Biochemist: How does the starting nanobody sit on its target, an ArsR family transcriptional regulator from Gammaproteobacteria?

The target is MFALKGVLRADTQEKILIYLLTRESGYGSEIAAFYSVAVNPVQKQLARLESDGVVVSHLVGKVRVFQLNPRYPFLEPLKLLLKAALNAYPPALSQALLIKRTRPRQAGKPLVAARTTEE

The starting binder is DVQLVESGGGLVQPGGSLRLSCAASGFTIRDYRMGWFRQAPGKEREFIGTIGRSIDFTWYAVSEKGRFTISRDNSKNTLYLQMNSLRPEDTAVYYCARSRRRYGGGDYEYWGQGTLVTVSS

This is the structural model for those sequences.
Amino acid sequence: MFALKGVLRADTQEKILIYLLTRESGYGSEIAAFYSVAVNPVQKQLARLESDGVVVSHLVGKVRVFQLNPRYPFLEPLKLLLKAALNAYPPALSQALLIKRTRPRQAGKPLVAARTTEE
Amino acid sequence: DVQLVESGGGLVQPGGSLRLSCAASGFTIRDYRMGWFRQAPGKEREFIGTIGRSIDFTWYAVSEKGRFTISRDNSKNTLYLQMNSLRPEDTAVYYCARSRRRYGGGDYEYWGQGTLVTVSS
Repeated sequence: MFALKGVLRADTQEKILIYLLTRESGYGSEIAAFYSVAVNPVQKQLARLESDGVVVSHLVGKVRVFQLNPRYPFLEPLKLLLKAALNAYPPALSQALLIKRTRPRQAGKPLVAARTTEE
Repeated sequence: DVQLVESGGGLVQPGGSLRLSCAASGFTIRDYRMGWFRQAPGKEREFIGTIGRSIDFTWYAVSEKGRFTISRDNSKNTLYLQMNSLRPEDTAVYYCARSRRRYGGGDYEYWGQGTLVTVSS
């Protein structure tokens, strides 16, 4: 899906920005794997977005993790635009972006014992 | 230790309204992606909607669009689900959930025990 065609130059930019909006952080290979696209274009666009101050990154172990830059001057208008684009996506895609995983791993309790304990 | 406790469920007539609460302890609710889910008898767990961290973005499943509203009160460390125009098919156990990490989204790993909502025909 490329909802912002005509405003954004490349669908890879939209893919990255939507991923970081919905997942709040990510790294290049993870983003590429989600969309089933090549890693190199994603890495190039992440580097450009970081150079222009739209995203920031930091090391978590050996992995460089990106997020939307909280100090980007136009962050809130950008998020509104991205939210509008996300709302135009097929529901299955929007839900896959917003929900990576729903099964308990730690403290708390299973939702329904029979269904949540089969992990 | 992270704990989520849902309350406010009960019996309601079709067309009625109900507000569910999710009291959080062991973490600051503002710092995490939170979500509401439900599970009807014999069905898979269903996503209702989510509210983002400090940016207050909300997203809802298409089938609940316009009837349900997610909010939170950071001073009470509590998440809410306002449900309007309830239908018998809304009968389910309702769960709130927290994301795994402060800066990650979509990994809902911490869950409450649930609160039952019954919408009588």

Structural biologist: All structures and outcomes here are computed predictions, with no binding measurements behind them. Numbering runs sequentially along each chain and follows no antibody scheme.

The binder's CDR3 lies along target K100 and R101, backbone to backbone. R33 in CDR1 and R53 in CDR2 both pair with target E24. The aromatic side chains of binder F37, F47 and W59 cover a largely nonpolar surface that includes target L86, L98 and I99. This is our initial working design.

Biochemist: What does G106K+Y110F do?

Structural biologist: It ranks far worse. Binder G106 normally hydrogen-bonds to the backbone of target K100 and R101, while binder Y110 rests against target Q106. The variant cannot be placed reliably, and the effects of its substitutions cannot be separated.

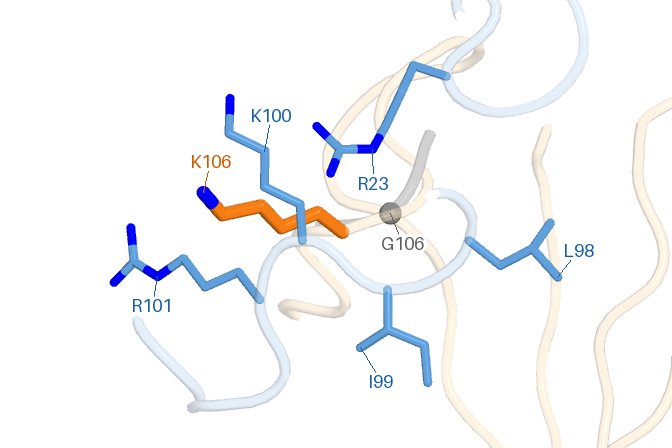
G106K laid onto the earlier pose near target R23, K100 and R101, with the old side chain gray, the new one orange and target residues blue. In every panel, a dashed line is a polar contact in that particular model; only those that persist from model to model count as bonds in the text.

Biochemist: And D107P?

Structural biologist: Computed binding goes down sharply. Binder D107 lies against target K100 and R101, between CDR3 residues that bond to the target's backbone. There is no trustworthy model of the variant, but proline's rigid ring may distort that stretch.

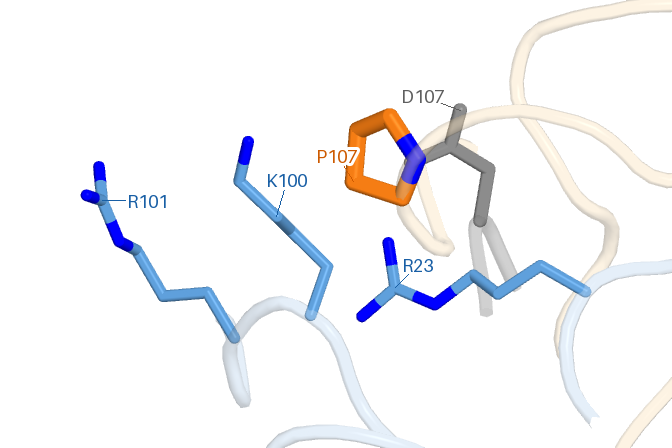
D107P with target R23, K100 and R101.

Biochemist: How does G105W+E109Q fare?

Structural biologist: It is expected to hurt badly. Binder G105 hydrogen-bonds to the backbone of target R23, and binder E109 forms salt bridges with target R101 and R105. The pair adds bulk and removes a charge, and with the resulting pose uncertain, either could be responsible.

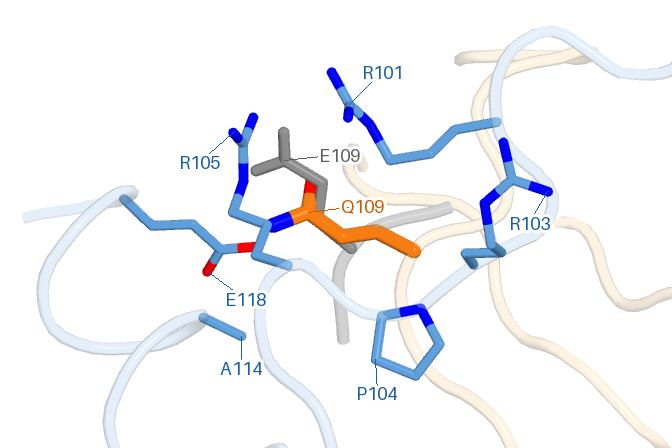
E109Q with target R101, R103 and R105.

Biochemist: What about R33P+W59Q?

Structural biologist: That is predicted to weaken binding greatly, with no dependable pose. Proline cannot reproduce binder R33's salt bridge to target E24 or its hydrogen bond to the backbone of target T22. Glutamine also lacks the broad ring that binder W59 lays on target L86 and L98. Both losses may contribute.

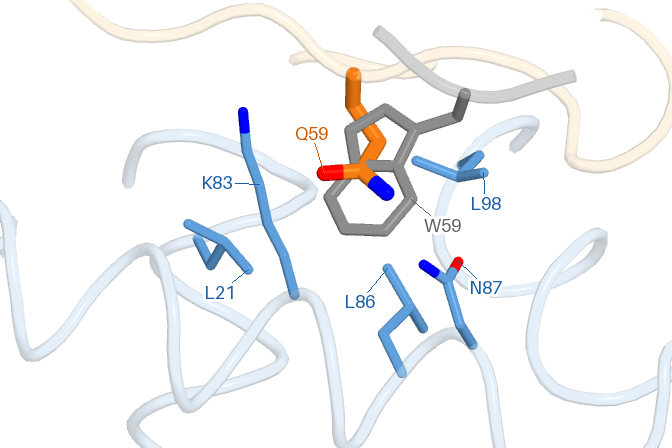
W59Q with target K83, L86 and L98.

Biochemist: And Y103E+Y110W?

Structural biologist: It ranks about the same, so the working design stays. Binder Y103 only grazes the target, whereas E103 meets target E24 and forms a salt bridge with target K79. Binder W110 extends the contact with target Q106 to A107 and G108. However, the binder shifts and its R33 loses the salt bridge to target E24, so gains and losses may cancel.

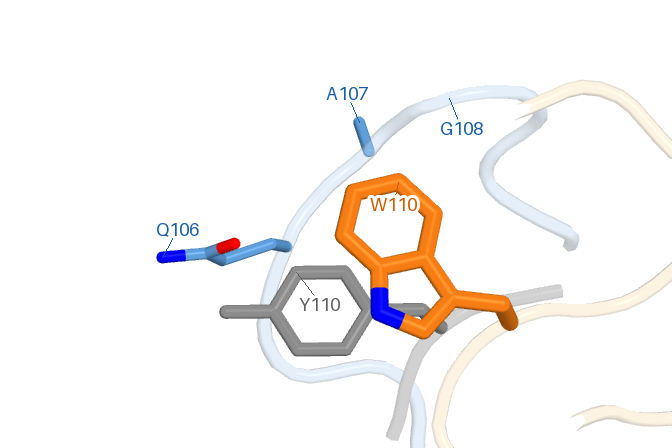
Y110W with target Q106, A107 and G108.

Biochemist: What happens with D107E?

Structural biologist: Computed binding is essentially unchanged, and the substitution is not kept. The longer acid forms a salt bridge with target K100 but no longer rests on target R101, which looks like an even trade.

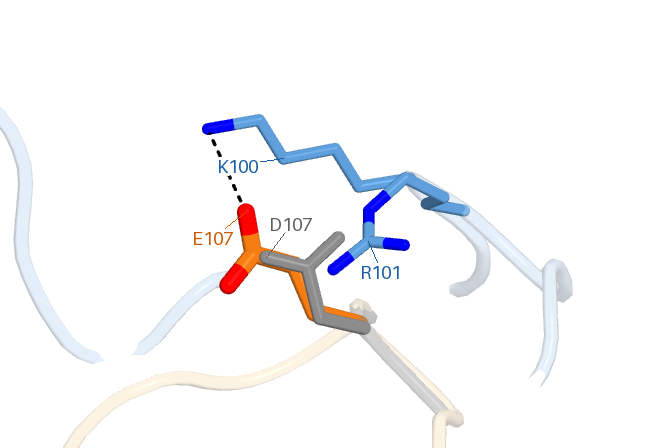
D107E with target K100 and R101.

Biochemist: And T58E, in CDR2?

Structural biologist: It ranks level with the working design and is also left out. The backbone hydrogen bond from binder T58 to target K83 goes, as does the contact between binder V62 and target P91. Perhaps in compensation, binder F47 and F57 reach target L98, and binder E109 pairs with target R103.

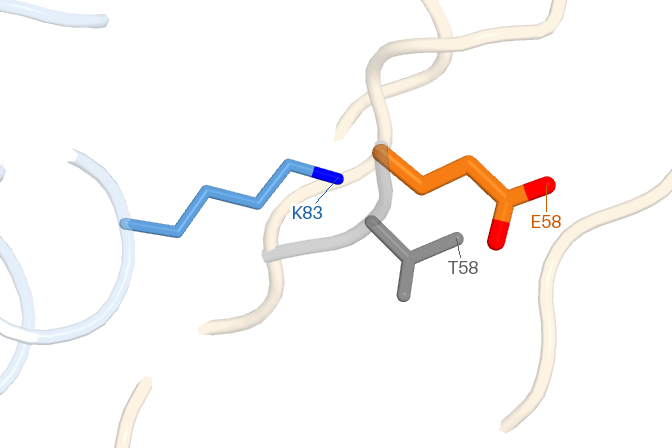
T58E with target K83.

Biochemist: What does R33A do?

Structural biologist: It ranks lower. Alanine has neither the length nor the charge to engage target T22 and E24 as arginine does. The variant's placement is uncertain, but this single substitution suggests that binder R33 matters in its own right.

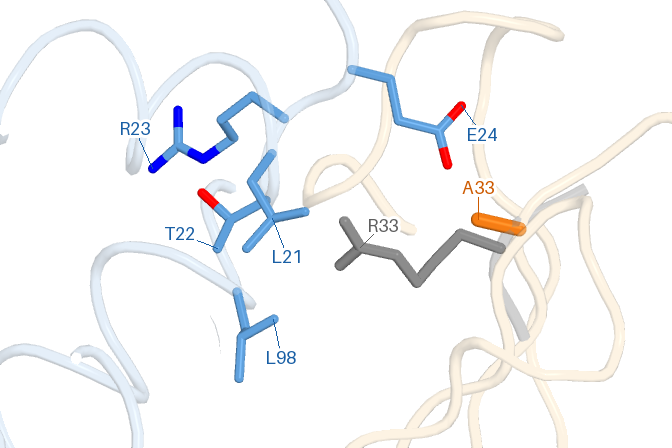
R33A with target L21, T22 and E24.

Biochemist: How about Y110P?

Structural biologist: Computed binding falls steeply, and no convincing pose emerges. The ring that rests on target Q106 is gone. Since tryptophan is tolerated here alongside Y103E, the trouble may be the loss of an aromatic surface or proline's constraint on the base of CDR3.

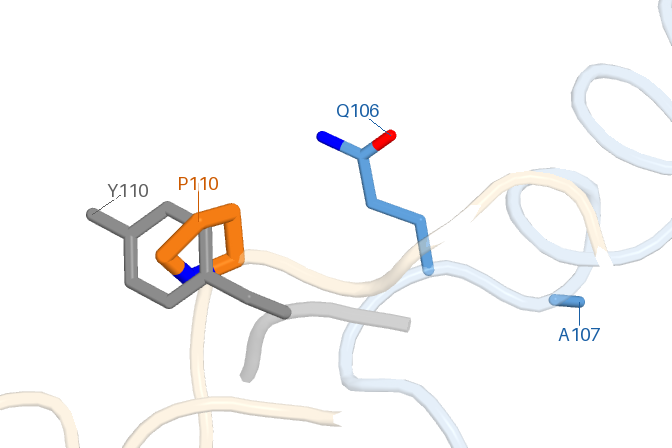
Y110P with target Q106 and A107.

Biochemist: And G106F?

Structural biologist: It ranks far lower. Glycine has no side chain, which probably lets the loop get close enough to bond with the backbone of target K100 and R101. A phenyl ring could obstruct that approach, though the model is too uncertain to show it.

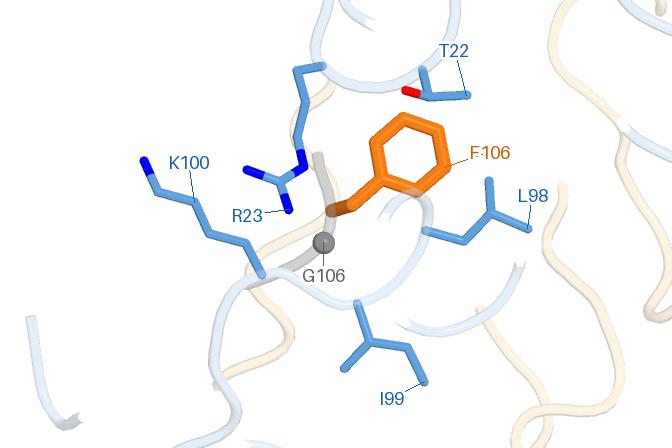
G106F with target R23, I99 and K100.

Biochemist: What about G104E+E109D?

Structural biologist: The pair is predicted to strengthen binding and joins the working design. Binder position 104 only brushes target R23 and E24, before and after. Binder D109 keeps the salt bridge to target R101, while a backbone hydrogen bond replaces the salt bridge and packing with target R105. These contacts don't clearly explain the gain, and neither substitution can be credited alone.

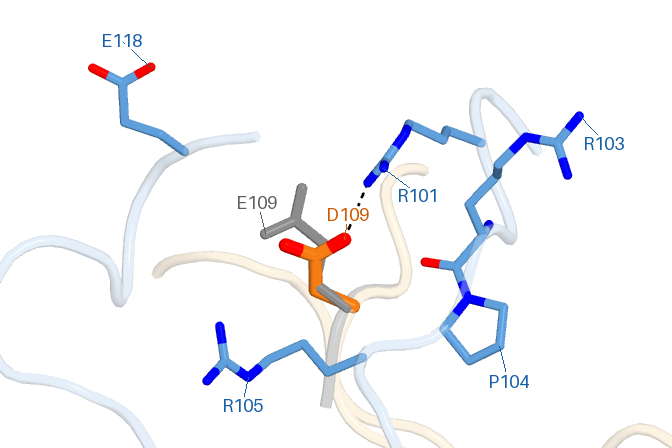
E109D with target R101, R103 and R105.

Biochemist: From there, what does D109H do?

Structural biologist: Computed binding goes up, so H109 is carried forward. The histidine lies against target R105, giving up the backbone bond there and the salt bridge to target R101. Binder F37 also loses contact with target I99. A ring against arginine may suit this spot, but the contacts offer little explanation. An acid is apparently not required, despite the positive charges nearby.

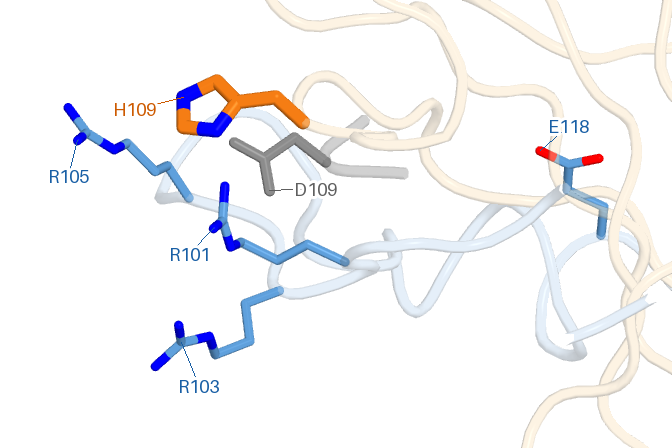
D109H with target R101, R103 and R105.

Biochemist: And R33N?

Structural biologist: It is expected to hurt. Asparagine still touches target E24, but loses the salt bridge and the hydrogen bond to target T22. The binder shifts, and its H109 moves from target R105 to target R103. As with alanine, a short neutral residue seems a poor substitute for a long positive one.

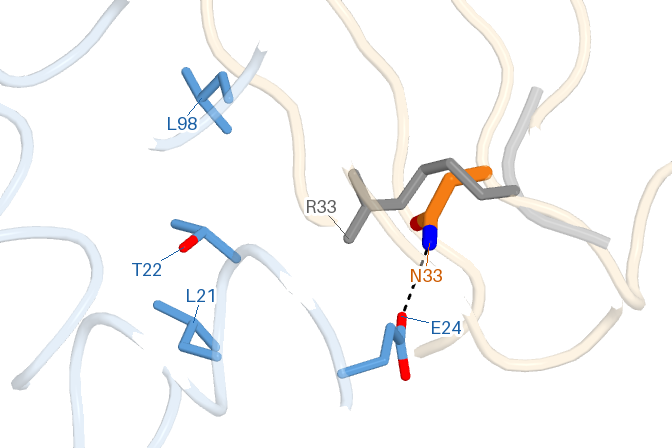
R33N with target L21, T22 and E24.

Biochemist: How does G106Y compare?

Structural biologist: It ranks worse. In a shifted pose, the tyrosine lies against target R23, I99 and K100, keeping the backbone bond to K100 but losing the one to R101. Binder D107 gains a salt bridge to target K100. The added contacts apparently fail to make up for the disturbed backbone pairing.

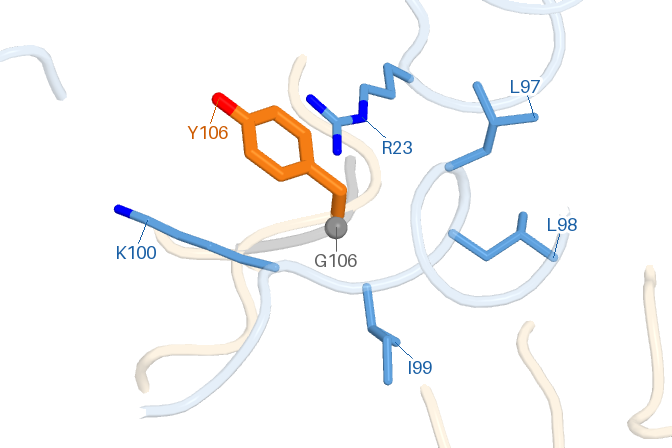
G106Y near target R23, I99 and K100, with the old binder laid onto the new pose.

Biochemist: What about F57G+W59T?

Structural biologist: Computed binding goes down. In the current working design, F57 rests on target L21, and W59 on target L86, S94 and L98. The glycine hardly reaches the target, and the threonine keeps only L98. The binder also moves, bringing its D56 near the like-charged target E76. Lost nonpolar contact is a plausible cause, though it can't be assigned to one position.

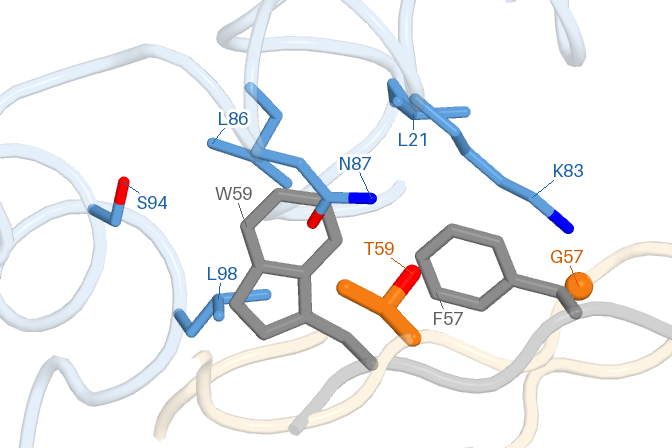
F57G and W59T with target L21, L86, S94 and L98.

Biochemist: And G106Q+Y108V?

Structural biologist: That ranks much lower. Binder G106 and Y108 both hydrogen-bond to the backbone of target R101. A new side chain at one and a branched one at the other could each upset that pairing, but there is no reliable pose to check.

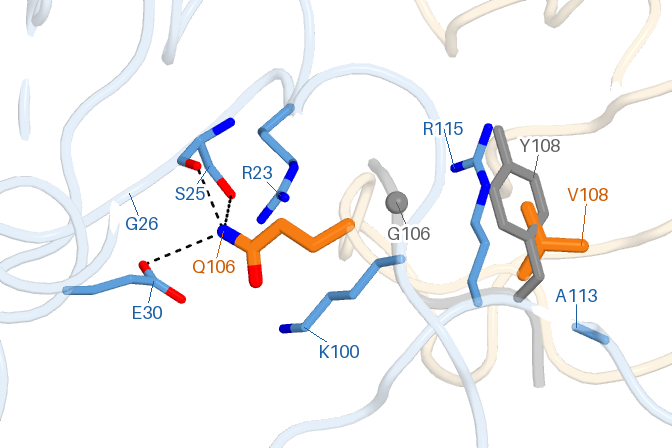
G106Q and Y108V with target R23, S25, K100 and R115.

Biochemist: What does G106R do?

Structural biologist: It is predicted to weaken binding severely, leaving the binder's placement unresolved. Arginine would put bulk and positive charge where glycine meets target K100 and R101. Since neutral rings also rank lower here, charge is unlikely to be the whole reason.

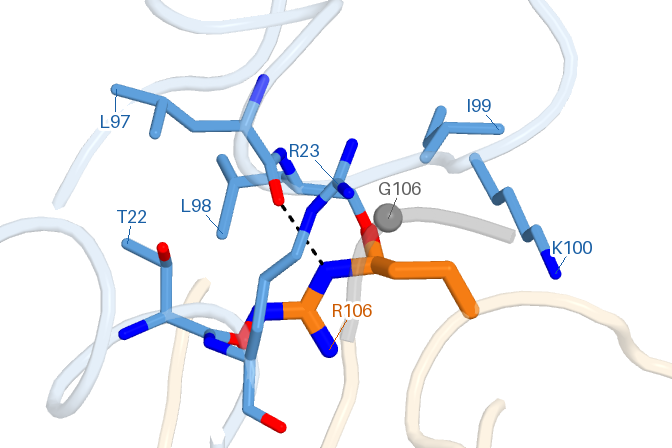
G106R with target R23, I99 and K100.

Biochemist: And G106W+Y108H?

Structural biologist: Computed binding drops a long way, with no credible pose. Both positions belong to the backbone pairing around target R101. The result fits the single substitutions of binder G106, although the histidine may contribute too.

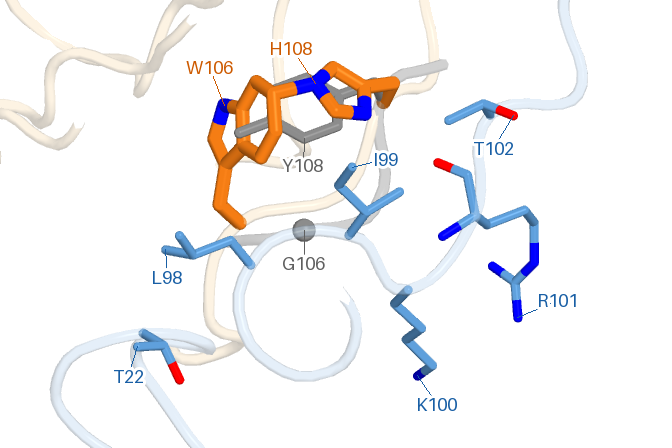
G106W and Y108H laid onto the earlier pose, with target I99, K100 and R101.

Biochemist: How does R53G fare?

Structural biologist: It ranks far higher and becomes the working design. The salt bridge from binder R53 to target E24 disappears, and glycine makes almost no contact. The pose shifts, however, and binder S54 now hydrogen-bonds to E24 through both backbone and side chain. Binder F37 regains target I99, and binder R100 moves away from the like-charged target R105, although binder H109 and V62 lose their contacts. Removing the long side chain may let CDR2 settle closer.

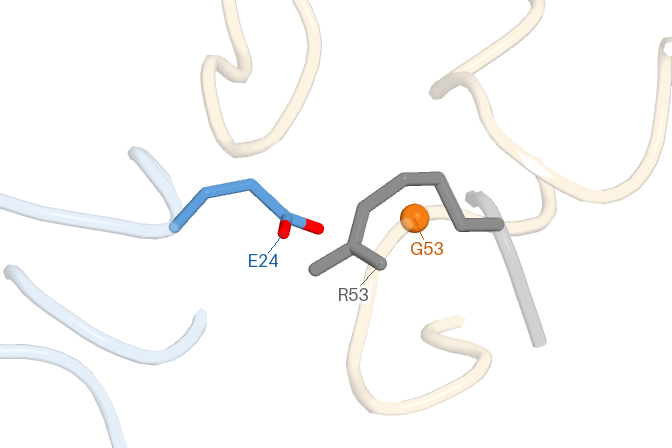
R53G with target E24.

Biochemist: Which design comes out best overall?

Structural biologist: The one carrying R53G+G104E+E109H relative to the start, which it far outranks. Its predicted interface is confident.

Its sequence is DVQLVESGGGLVQPGGSLRLSCAASGFTIRDYRMGWFRQAPGKEREFIGTIGGSIDFTWYAVSEKGRFTISRDNSKNTLYLQMNSLRPEDTAVYYCARSRRRYEGGDYHYWGQGTLVTVSS

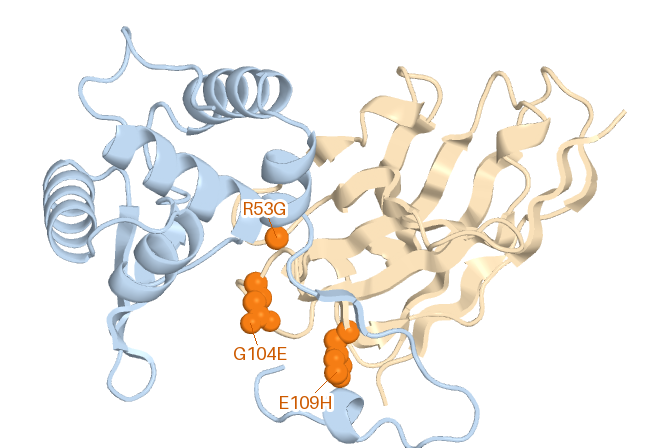
The whole final complex, with the target pale blue, the binder pale orange and the side chains that differ from the start as orange spheres.

Biochemist: So what does this target want from a binder?

Structural biologist: The predictions favor a close backbone fit in CDR3, with binder G105 bonded to target R23, and binder G106 and Y108 paired along target K100, R101 and R103. Position 106 is best left as glycine, since every variant that replaces it ranks lower. The predictions also favor arginine at binder position 33, reaching target E24 and the backbone of target L21 and T22.

Large nonpolar side chains supply much of the remaining contact. Binder F57 and W59, tested as a pair, cover target L21, L86 and L98. Binder F37, F47 and I55 add to this in the model, though no variant tests them. Glycine is preferred over arginine at binder position 53, with neighboring S54 engaging target E24, and histidine is preferred over aspartate at binder position 109.

The things to avoid in the binder are bulk at 106, proline at 107 or 110, a short neutral residue at 33, and removing the rings at 57 and 59 together. A salt bridge alone is a poor guide here: variants that add one can rank the same or worse, and some that give one up rank better.